# Reading the interface between a minibinder and Tail protein X

The surface that the binder covers on bacterial Tail protein X is made of short helices and the loops beside them. It offers hydrophobic side chains to pack against, acidic groups to pair with, and exposed backbone available for hydrogen bonds.

Target sequence: MRTVKTLSGDTWDVIAWRIWGDGADQAHMADLVDANPQHIDTAIFAGNVEIIVPEVEDAEPVSIPPWRQ

The starting design, an 89-residue helical minibinder: MSVEEILERLEELAEEAEELLEEPPEDPEEVVERAEEIVEELRELISELEAIPGMSVEDLRKPIRRVIAIASFLIGNYGPGAEEYKYRQ

This is the structural model for those sequences.
């Protein structure tokens, strides 16, 4: 199980970018939030919070999530 | 609040977040302010949901996730520190 630690002020998109770089898309971010249900209501993180990194397939958007449309 | 009322407001928040994402105001401070208001309201709805016997966040996880993912994205991309975080690594 892979985890990363937040920096103070991180948002979900910044964390996803740190994990996957420019390859992060909305499906990656949805999987990231889903992997961390204890943080479902956090928009801005404090520092040193442990975030679980989900296993995702290489760059394979199967369908467009509703929030991408 | 009842579950039905909570769900209705949650869906309204999701729509507000999506509209803000697709047609943001010109002022980035206004985008952040509105996104922060959405997060605050989401947290209140979650508190009300958890107060209902037999209910939990899991029952409405999809719309809740949709709201927080969009709001977090907006704050991160329109917030005063966005540029600094992108170059911090």

All structures here, and all verdicts on binding, come from computation rather than experiment. Each trial makes one or more replacements in the incumbent, the best binder so far.

## The middle of helix 3 and the binder's tail

Problem 1. Binder Ser72, in helix 3, lies against target Trp12 and Ala43 and hydrogen-bonds to their backbone. What does Ser72Tyr do?

Solution. It is predicted to impair binding severely, and the starting design stays. The variant cannot be placed reliably on the target. Serine probably fits a tight spot where a tyrosine ring would crowd its neighbours and carry the hydroxyl too far out.

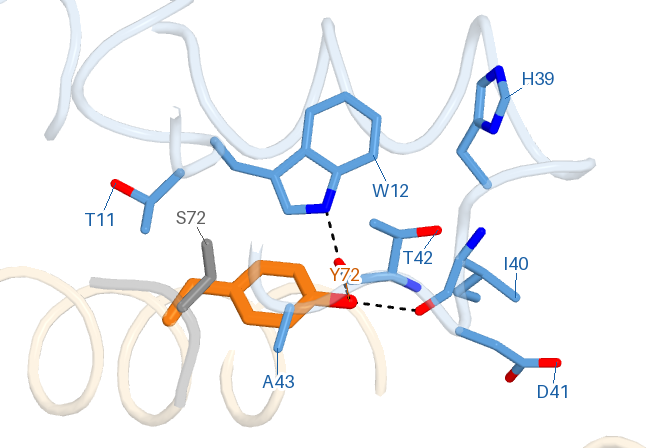
Ser72Tyr, with the old side chain gray, the new one orange, and target residues including Trp12 and Ala43 blue. Each close-up shows one of several predicted models, with close polar atoms joined by dashes; the text goes by what most predictions agree on, which may be fewer bonds.

Problem 2. Binder Lys86, in helix 4, only grazes target Trp17. Does Lys86Asn matter?

Solution. Predicted binding is essentially unchanged, and lysine stays. Asparagine makes no lasting contact, suggesting that this position contributes little.

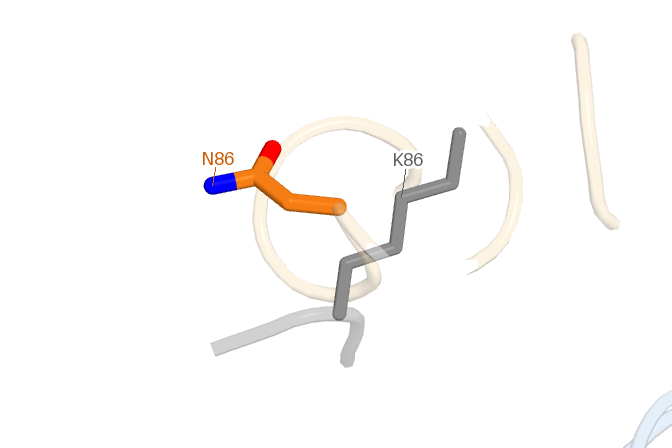
Lys86Asn, with the old binder laid onto the new pose and no target residue near enough to draw.

Problem 3. Beside the binder's Ser72, with its bonds to the target backbone, Phe73 rests on target Asp13. How do Ser72Trp and Phe73Arg fare together?

Solution. The calculation strongly disfavors the pair, which is dropped. No dependable bound arrangement emerges. A bulky ring at position 72 is again the suspect, although arginine may share the blame.

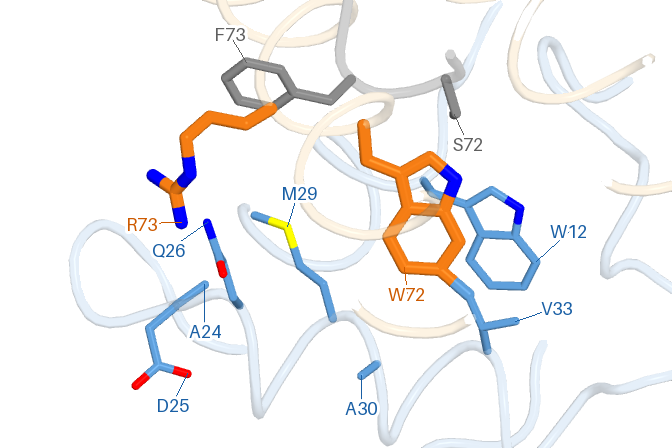
Ser72Trp and Phe73Arg, with target residues including Trp12, Asp25, Gln26 and Met29.

## Along the target's Ile40 to Ile44 loop

Problem 4. Binder Ile68, in helix 3, covers target Ile40, Asp41, Thr42 and Ala43. What follows from Ile68Thr?

Solution. The modelled interface is about as good as before, so isoleucine remains. Threonine touches only target Ile40 and Asp41 but hydrogen-bonds to the Ile40 backbone, which may offset the reduced packing.

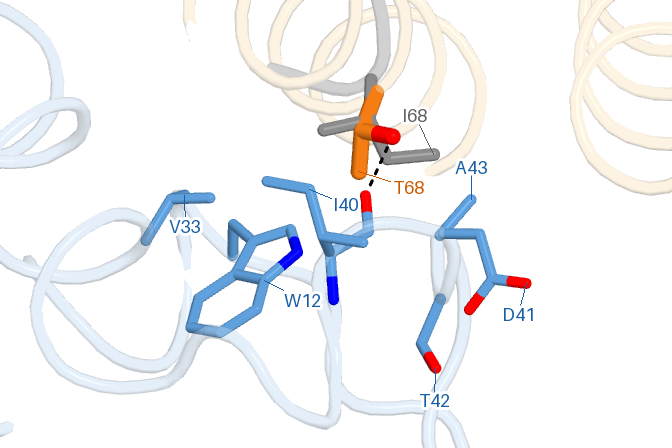
Ile68Thr beside target Trp12, Val33 and Ile40 through Ala43.

Problem 5. Binder Glu36, in helix 2, has no consistent contact with the target. What would you expect of Glu36Leu?

Solution. It is predicted to improve binding and joins the incumbent. Leucine brushes target Ile44, and elsewhere binder Val57 now meets target Ile40. A nonpolar side chain may suit Ile44 better than a charge does, though so light a contact is an incomplete explanation.

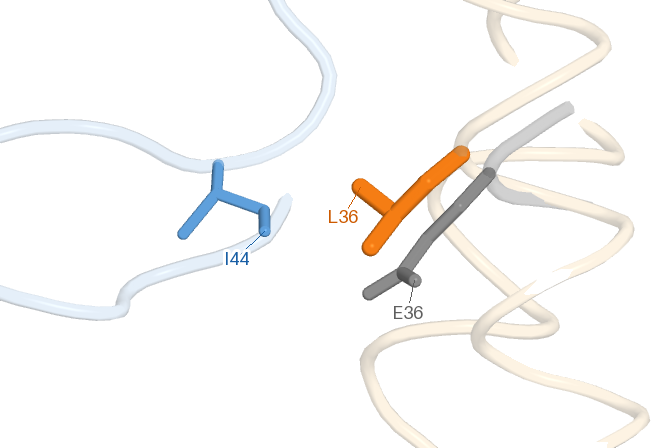
Glu36Leu with target Ile44.

Problem 6. Binder Ile46, in helix 2, skims target Ile40 and Asp41, while Arg61, in helix 3, forms a salt bridge with target Asp34. What comes of Ile46Thr with Arg61Gln?

Solution. The calculation has no clear preference, and neither is kept. Threonine hydrogen-bonds to target Asp41, while glutamine bonds to the side chain and backbone of target Asp34 and touches Ile40. Among other shifts, binder Phe73 leaves target Asp13. The new hydrogen bonds may roughly repay the lost salt bridge.

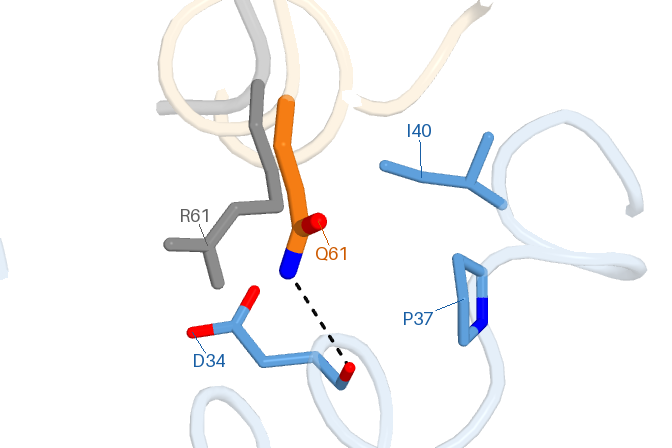
Arg61Gln with target Asp34, Pro37 and Ile40.

## The faces toward target Trp67, Ile40 and Ala43

Problem 7. In helix 3 of the incumbent, Ile70 has no stable target contact, and Phe73 leans on target Asp13. What happens with Ile70Leu and Phe73Tyr?

Solution. The predicted gain is large, and both are carried forward. Both new side chains pack against target Trp67, and tyrosine keeps the Asp13 contact. Binder Arg66 also meets Trp67, binder Glu18 forms a salt bridge with target Arg68, and binder Arg65 bonds to the backbone of target Gln69. Covering the broad tryptophan ring plausibly drives the gain, but neither replacement can be credited alone.

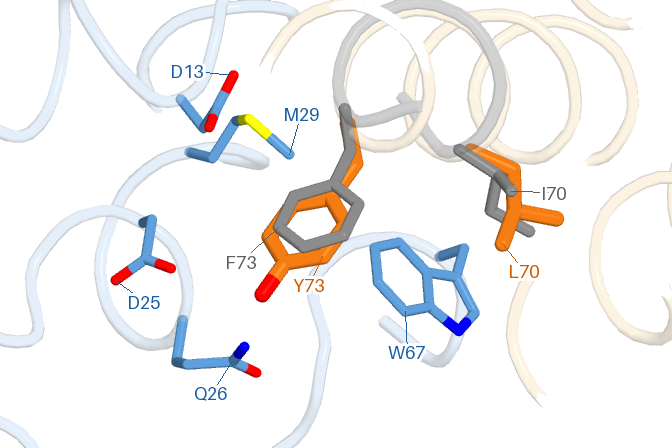
Phe73Tyr and Ile70Leu, with target residues including Asp13, Met29 and Trp67.

Problem 8. Binder Val57, early in helix 3, sits against target Ile40. How does Val57Ile compare?

Solution. Predicted binding holds level, and valine stays. Isoleucine meets the same partner, so its extra carbon apparently adds little.

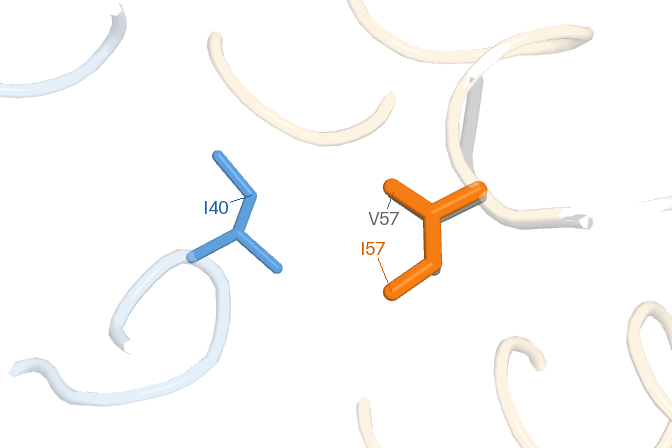
Val57Ile with target Ile40.

Problem 9. Along binder helix 3, Ile64 contacts target Ile40 and Leu70 contacts target Trp67. What do Ile64Glu and Leu70Met bring?

Solution. The modelled interface deteriorates sharply, and both are discarded. Each position keeps its partner, but the binder's arginines lose contacts: Arg61 with target Asp34, Arg65 with target Gln69, and Arg66 with target Trp67. Pressing a carboxylate against a hydrophobic residue on an acidic surface is probably costly, though methionine's part cannot be separated.

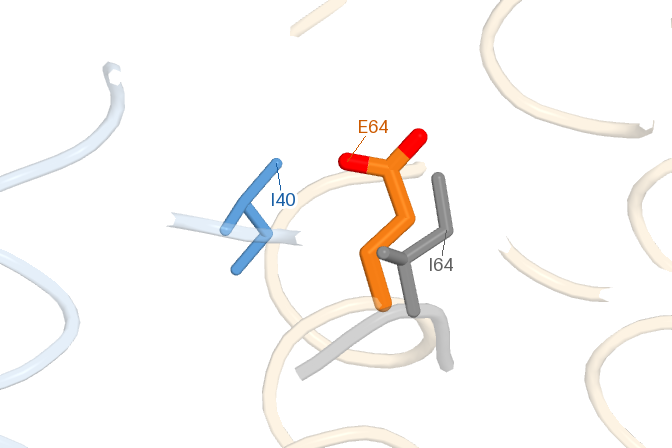
Ile64Glu with target Ile40.

Problem 10. Binder Val39, in helix 2, lightly touches target Asp41 and Ala43. What is the effect of Val39Lys?

Solution. A large predicted loss leaves the incumbent in place. The variant has no trustworthy docked position. Despite the nearby aspartate, there may be too little room for a long, charged side chain.

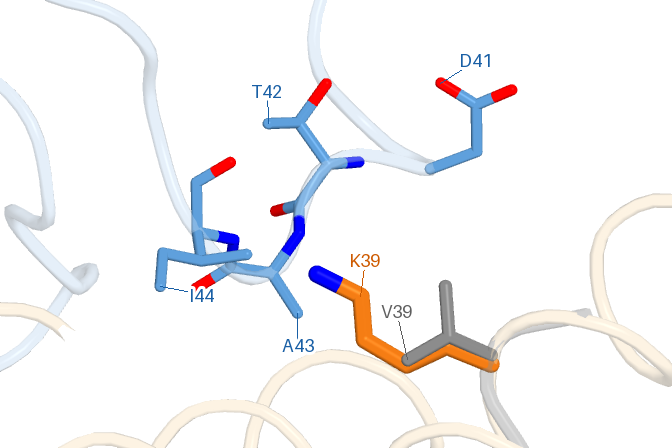
Val39Lys, with the variant laid onto the earlier design's pose beside target Asp41 through Ile44.

Problem 11. Binder Val57 meets target Ile40, and binder Ile68 spans target Ile40 through Ala43. Where do Val57Arg and Ile68Pro lead?

Solution. They are predicted to impair binding greatly and are dropped. The complex is too uncertain for contacts to be read. Proline lacks the backbone hydrogen that a helix uses and probably distorts helix 3, but arginine could also contribute.

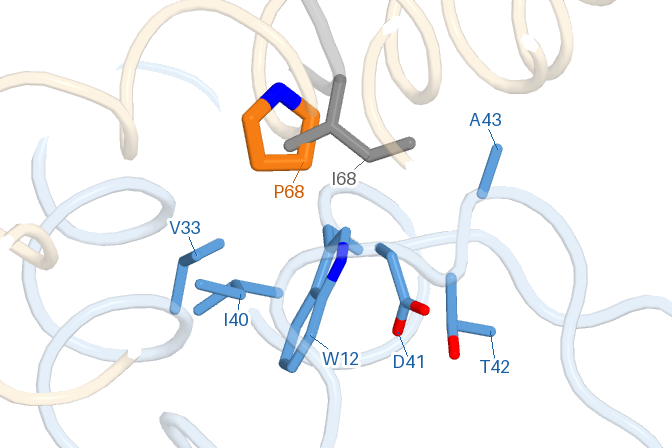
Ile68Pro with target Trp12, Val33 and Ile40 through Ala43.

## Helix 3 from Ile68 to Gly76

Problem 12. Binder Gly76 makes only glancing contact with target Thr11 and Asp13. How does Gly76Tyr fare?

Solution. It is heavily disfavored by the calculation, so glycine remains. Tyrosine lies against target Thr11, Asp13 and Val14, but binder Tyr85 loses Val14, and binder Glu18 loses its salt bridge to target Arg68. The added ring seems to win its contacts by displacing others.

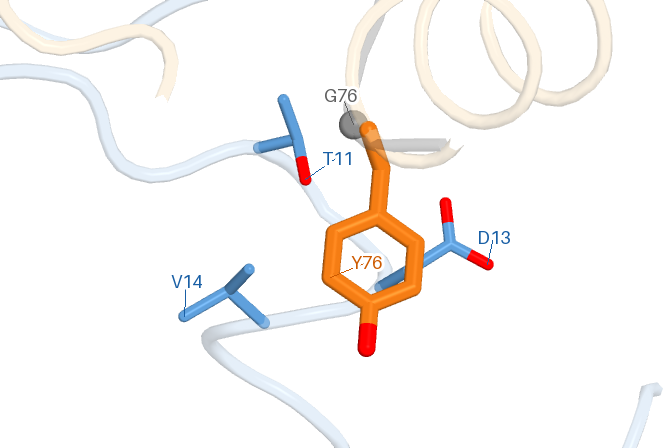
Gly76Tyr with target Thr11, Asp13 and Val14.

Problem 13. Binder Ala69 touches target Trp67. What does Ala69Met do?

Solution. The modelled interface improves, and this variant becomes the incumbent. Methionine keeps target Trp67 and reaches Met29, Ala30, Val33 and Pro66. Binder Arg65 gains contact with target Ile40, while binder Tyr87 leaves target Trp17. The flexible, nonpolar side chain appears to fill a hydrophobic hollow that alanine leaves vacant.

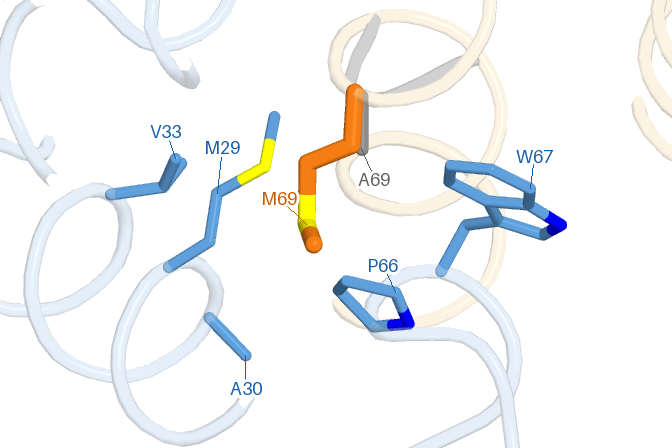
Ala69Met among target Met29, Ala30, Val33, Pro66 and Trp67.

Problem 14. Binder Ile68 still lies along target Ile40 through Ala43. What about Ile68Tyr?

Solution. The result is a predicted loss, and isoleucine stays. Tyrosine touches target Trp12, Val33 and Ile40 but gives up the rest of the loop. Despite new contacts elsewhere, binder Arg65 loses its packing against target Val33, Asp34 and Ile40, suggesting that the ring competes for its space.

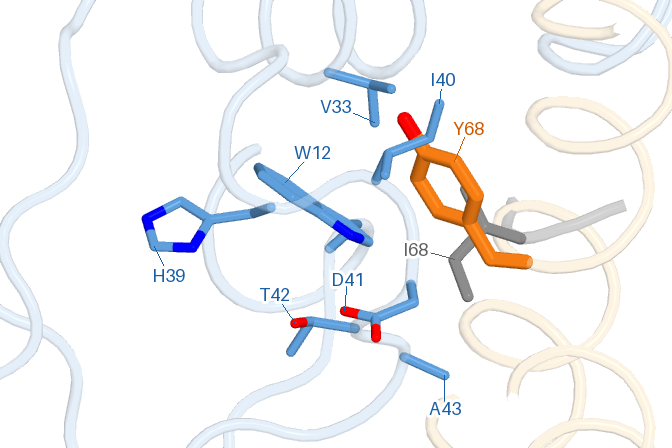
Ile68Tyr with target Trp12, Val33 and His39 through Ala43.

Problem 15. Binder Met69 sits among target Met29, Ala30, Val33, Pro66 and Trp67. What follows from Met69Phe?

Solution. It is predicted to impair binding severely, and methionine is retained. Phenylalanine touches the same residues, and binder Tyr73 even gains contacts with target Asp25 and Met29, so the contacts do not explain the loss. Perhaps a rigid ring fits this hollow less well than a chain that bends.

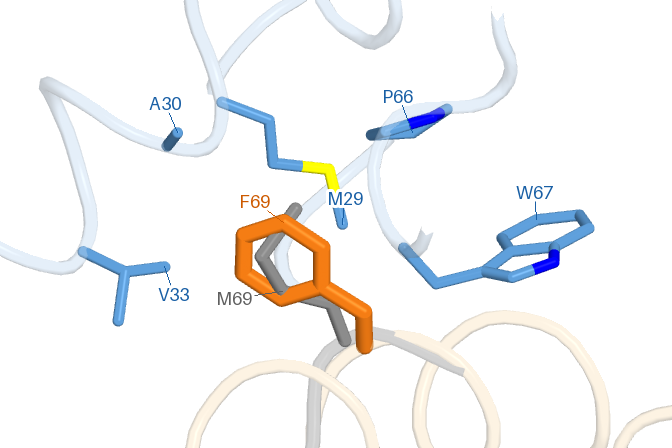
Met69Phe among target Met29, Ala30, Val33, Pro66 and Trp67.

Problem 16. Binder Tyr73 rests on target Asp13 and Trp67. What is the effect of Tyr73Pro?

Solution. The modelled interface deteriorates greatly, and tyrosine stays. Proline merely grazes target Asp13 and Met29. In binder helix 1, Leu21 loses target Trp67 and Glu18 loses its bridge to target Arg68. Removing the ring and straining the helix probably both contribute.

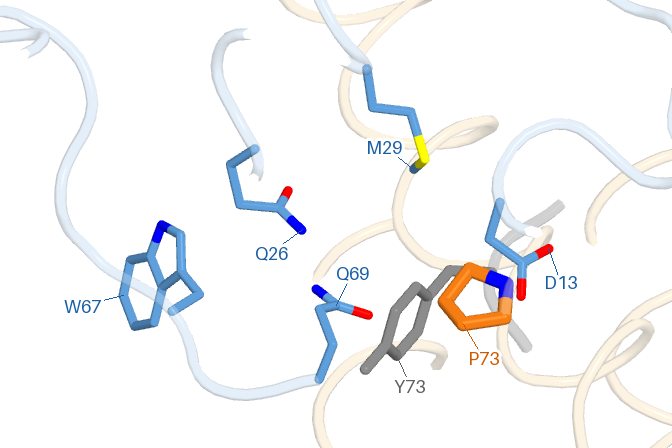
Tyr73Pro, with target residues including Asp13, Met29 and Trp67.

Problem 17. Binder Glu18 pairs with target Arg68, and binder Ile68 covers target Ile40 through Ala43. What comes of Glu18Tyr with Ile68His?

Solution. The predicted loss is large, and neither is kept. Histidine hydrogen-bonds to target Trp12 and the backbone of His39, Ile40 and Thr42, while tyrosine only brushes target Trp67 and Arg68. The salt bridge from position 18 disappears, as does that between binder Arg43 and target Asp41. The new hydrogen bonds apparently fail to compensate, though either replacement could be responsible.

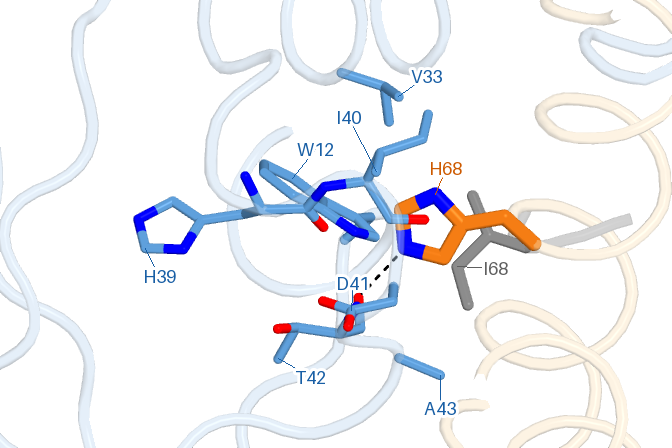
Ile68His with target Trp12 and His39 through Ala43.

## The whole interface

The best design carries Glu36Leu, Ala69Met, Ile70Leu and Phe73Tyr, and the calculation strongly favors it over the start.

Final sequence: MSVEEILERLEELAEEAEELLEEPPEDPEEVVERALEIVEELRELISELEAIPGMSVEDLRKPIRRVIMLASYLIGNYGPGAEEYKYRQ

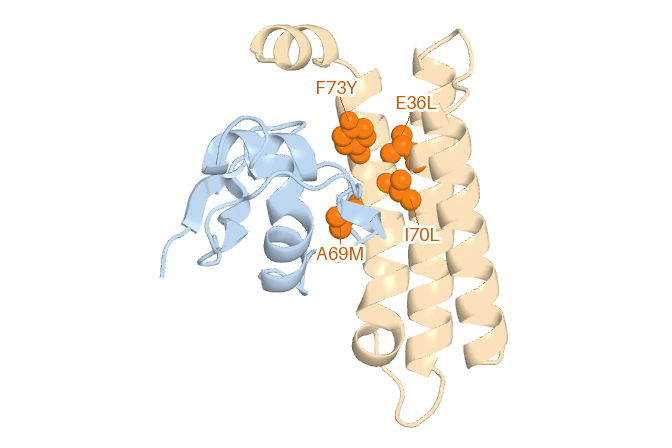
The final complex, with the target pale blue, the binder pale orange, and side chains that differ from the start as orange spheres.

The predictions favor a binder whose helix 3 carries most of the interface. They favor flexible, nonpolar methionine at position 69, between target Met29, Val33 and Trp67, and the binder's Leu70 and Tyr73 together against that tryptophan. Along the target loop, they favor a small serine at binder position 72 to bond with the backbone, and aliphatic side chains at 36, 57, 64 and 68, with threonine tolerated at 68. Around this core, the best model pairs binder Glu18 with target Arg68, and binder arginines with target Asp34 and Asp41.

The calculation disfavors the aromatic rings tried at binder positions 68, 69, 72 and 76, lysine at 39, and proline within helix 3. Glutamate at 64 is also suspect, though it appears only in a pair. Added bulk is favored where it seems to fill empty space while leaving the neighbouring packing and salt bridges intact.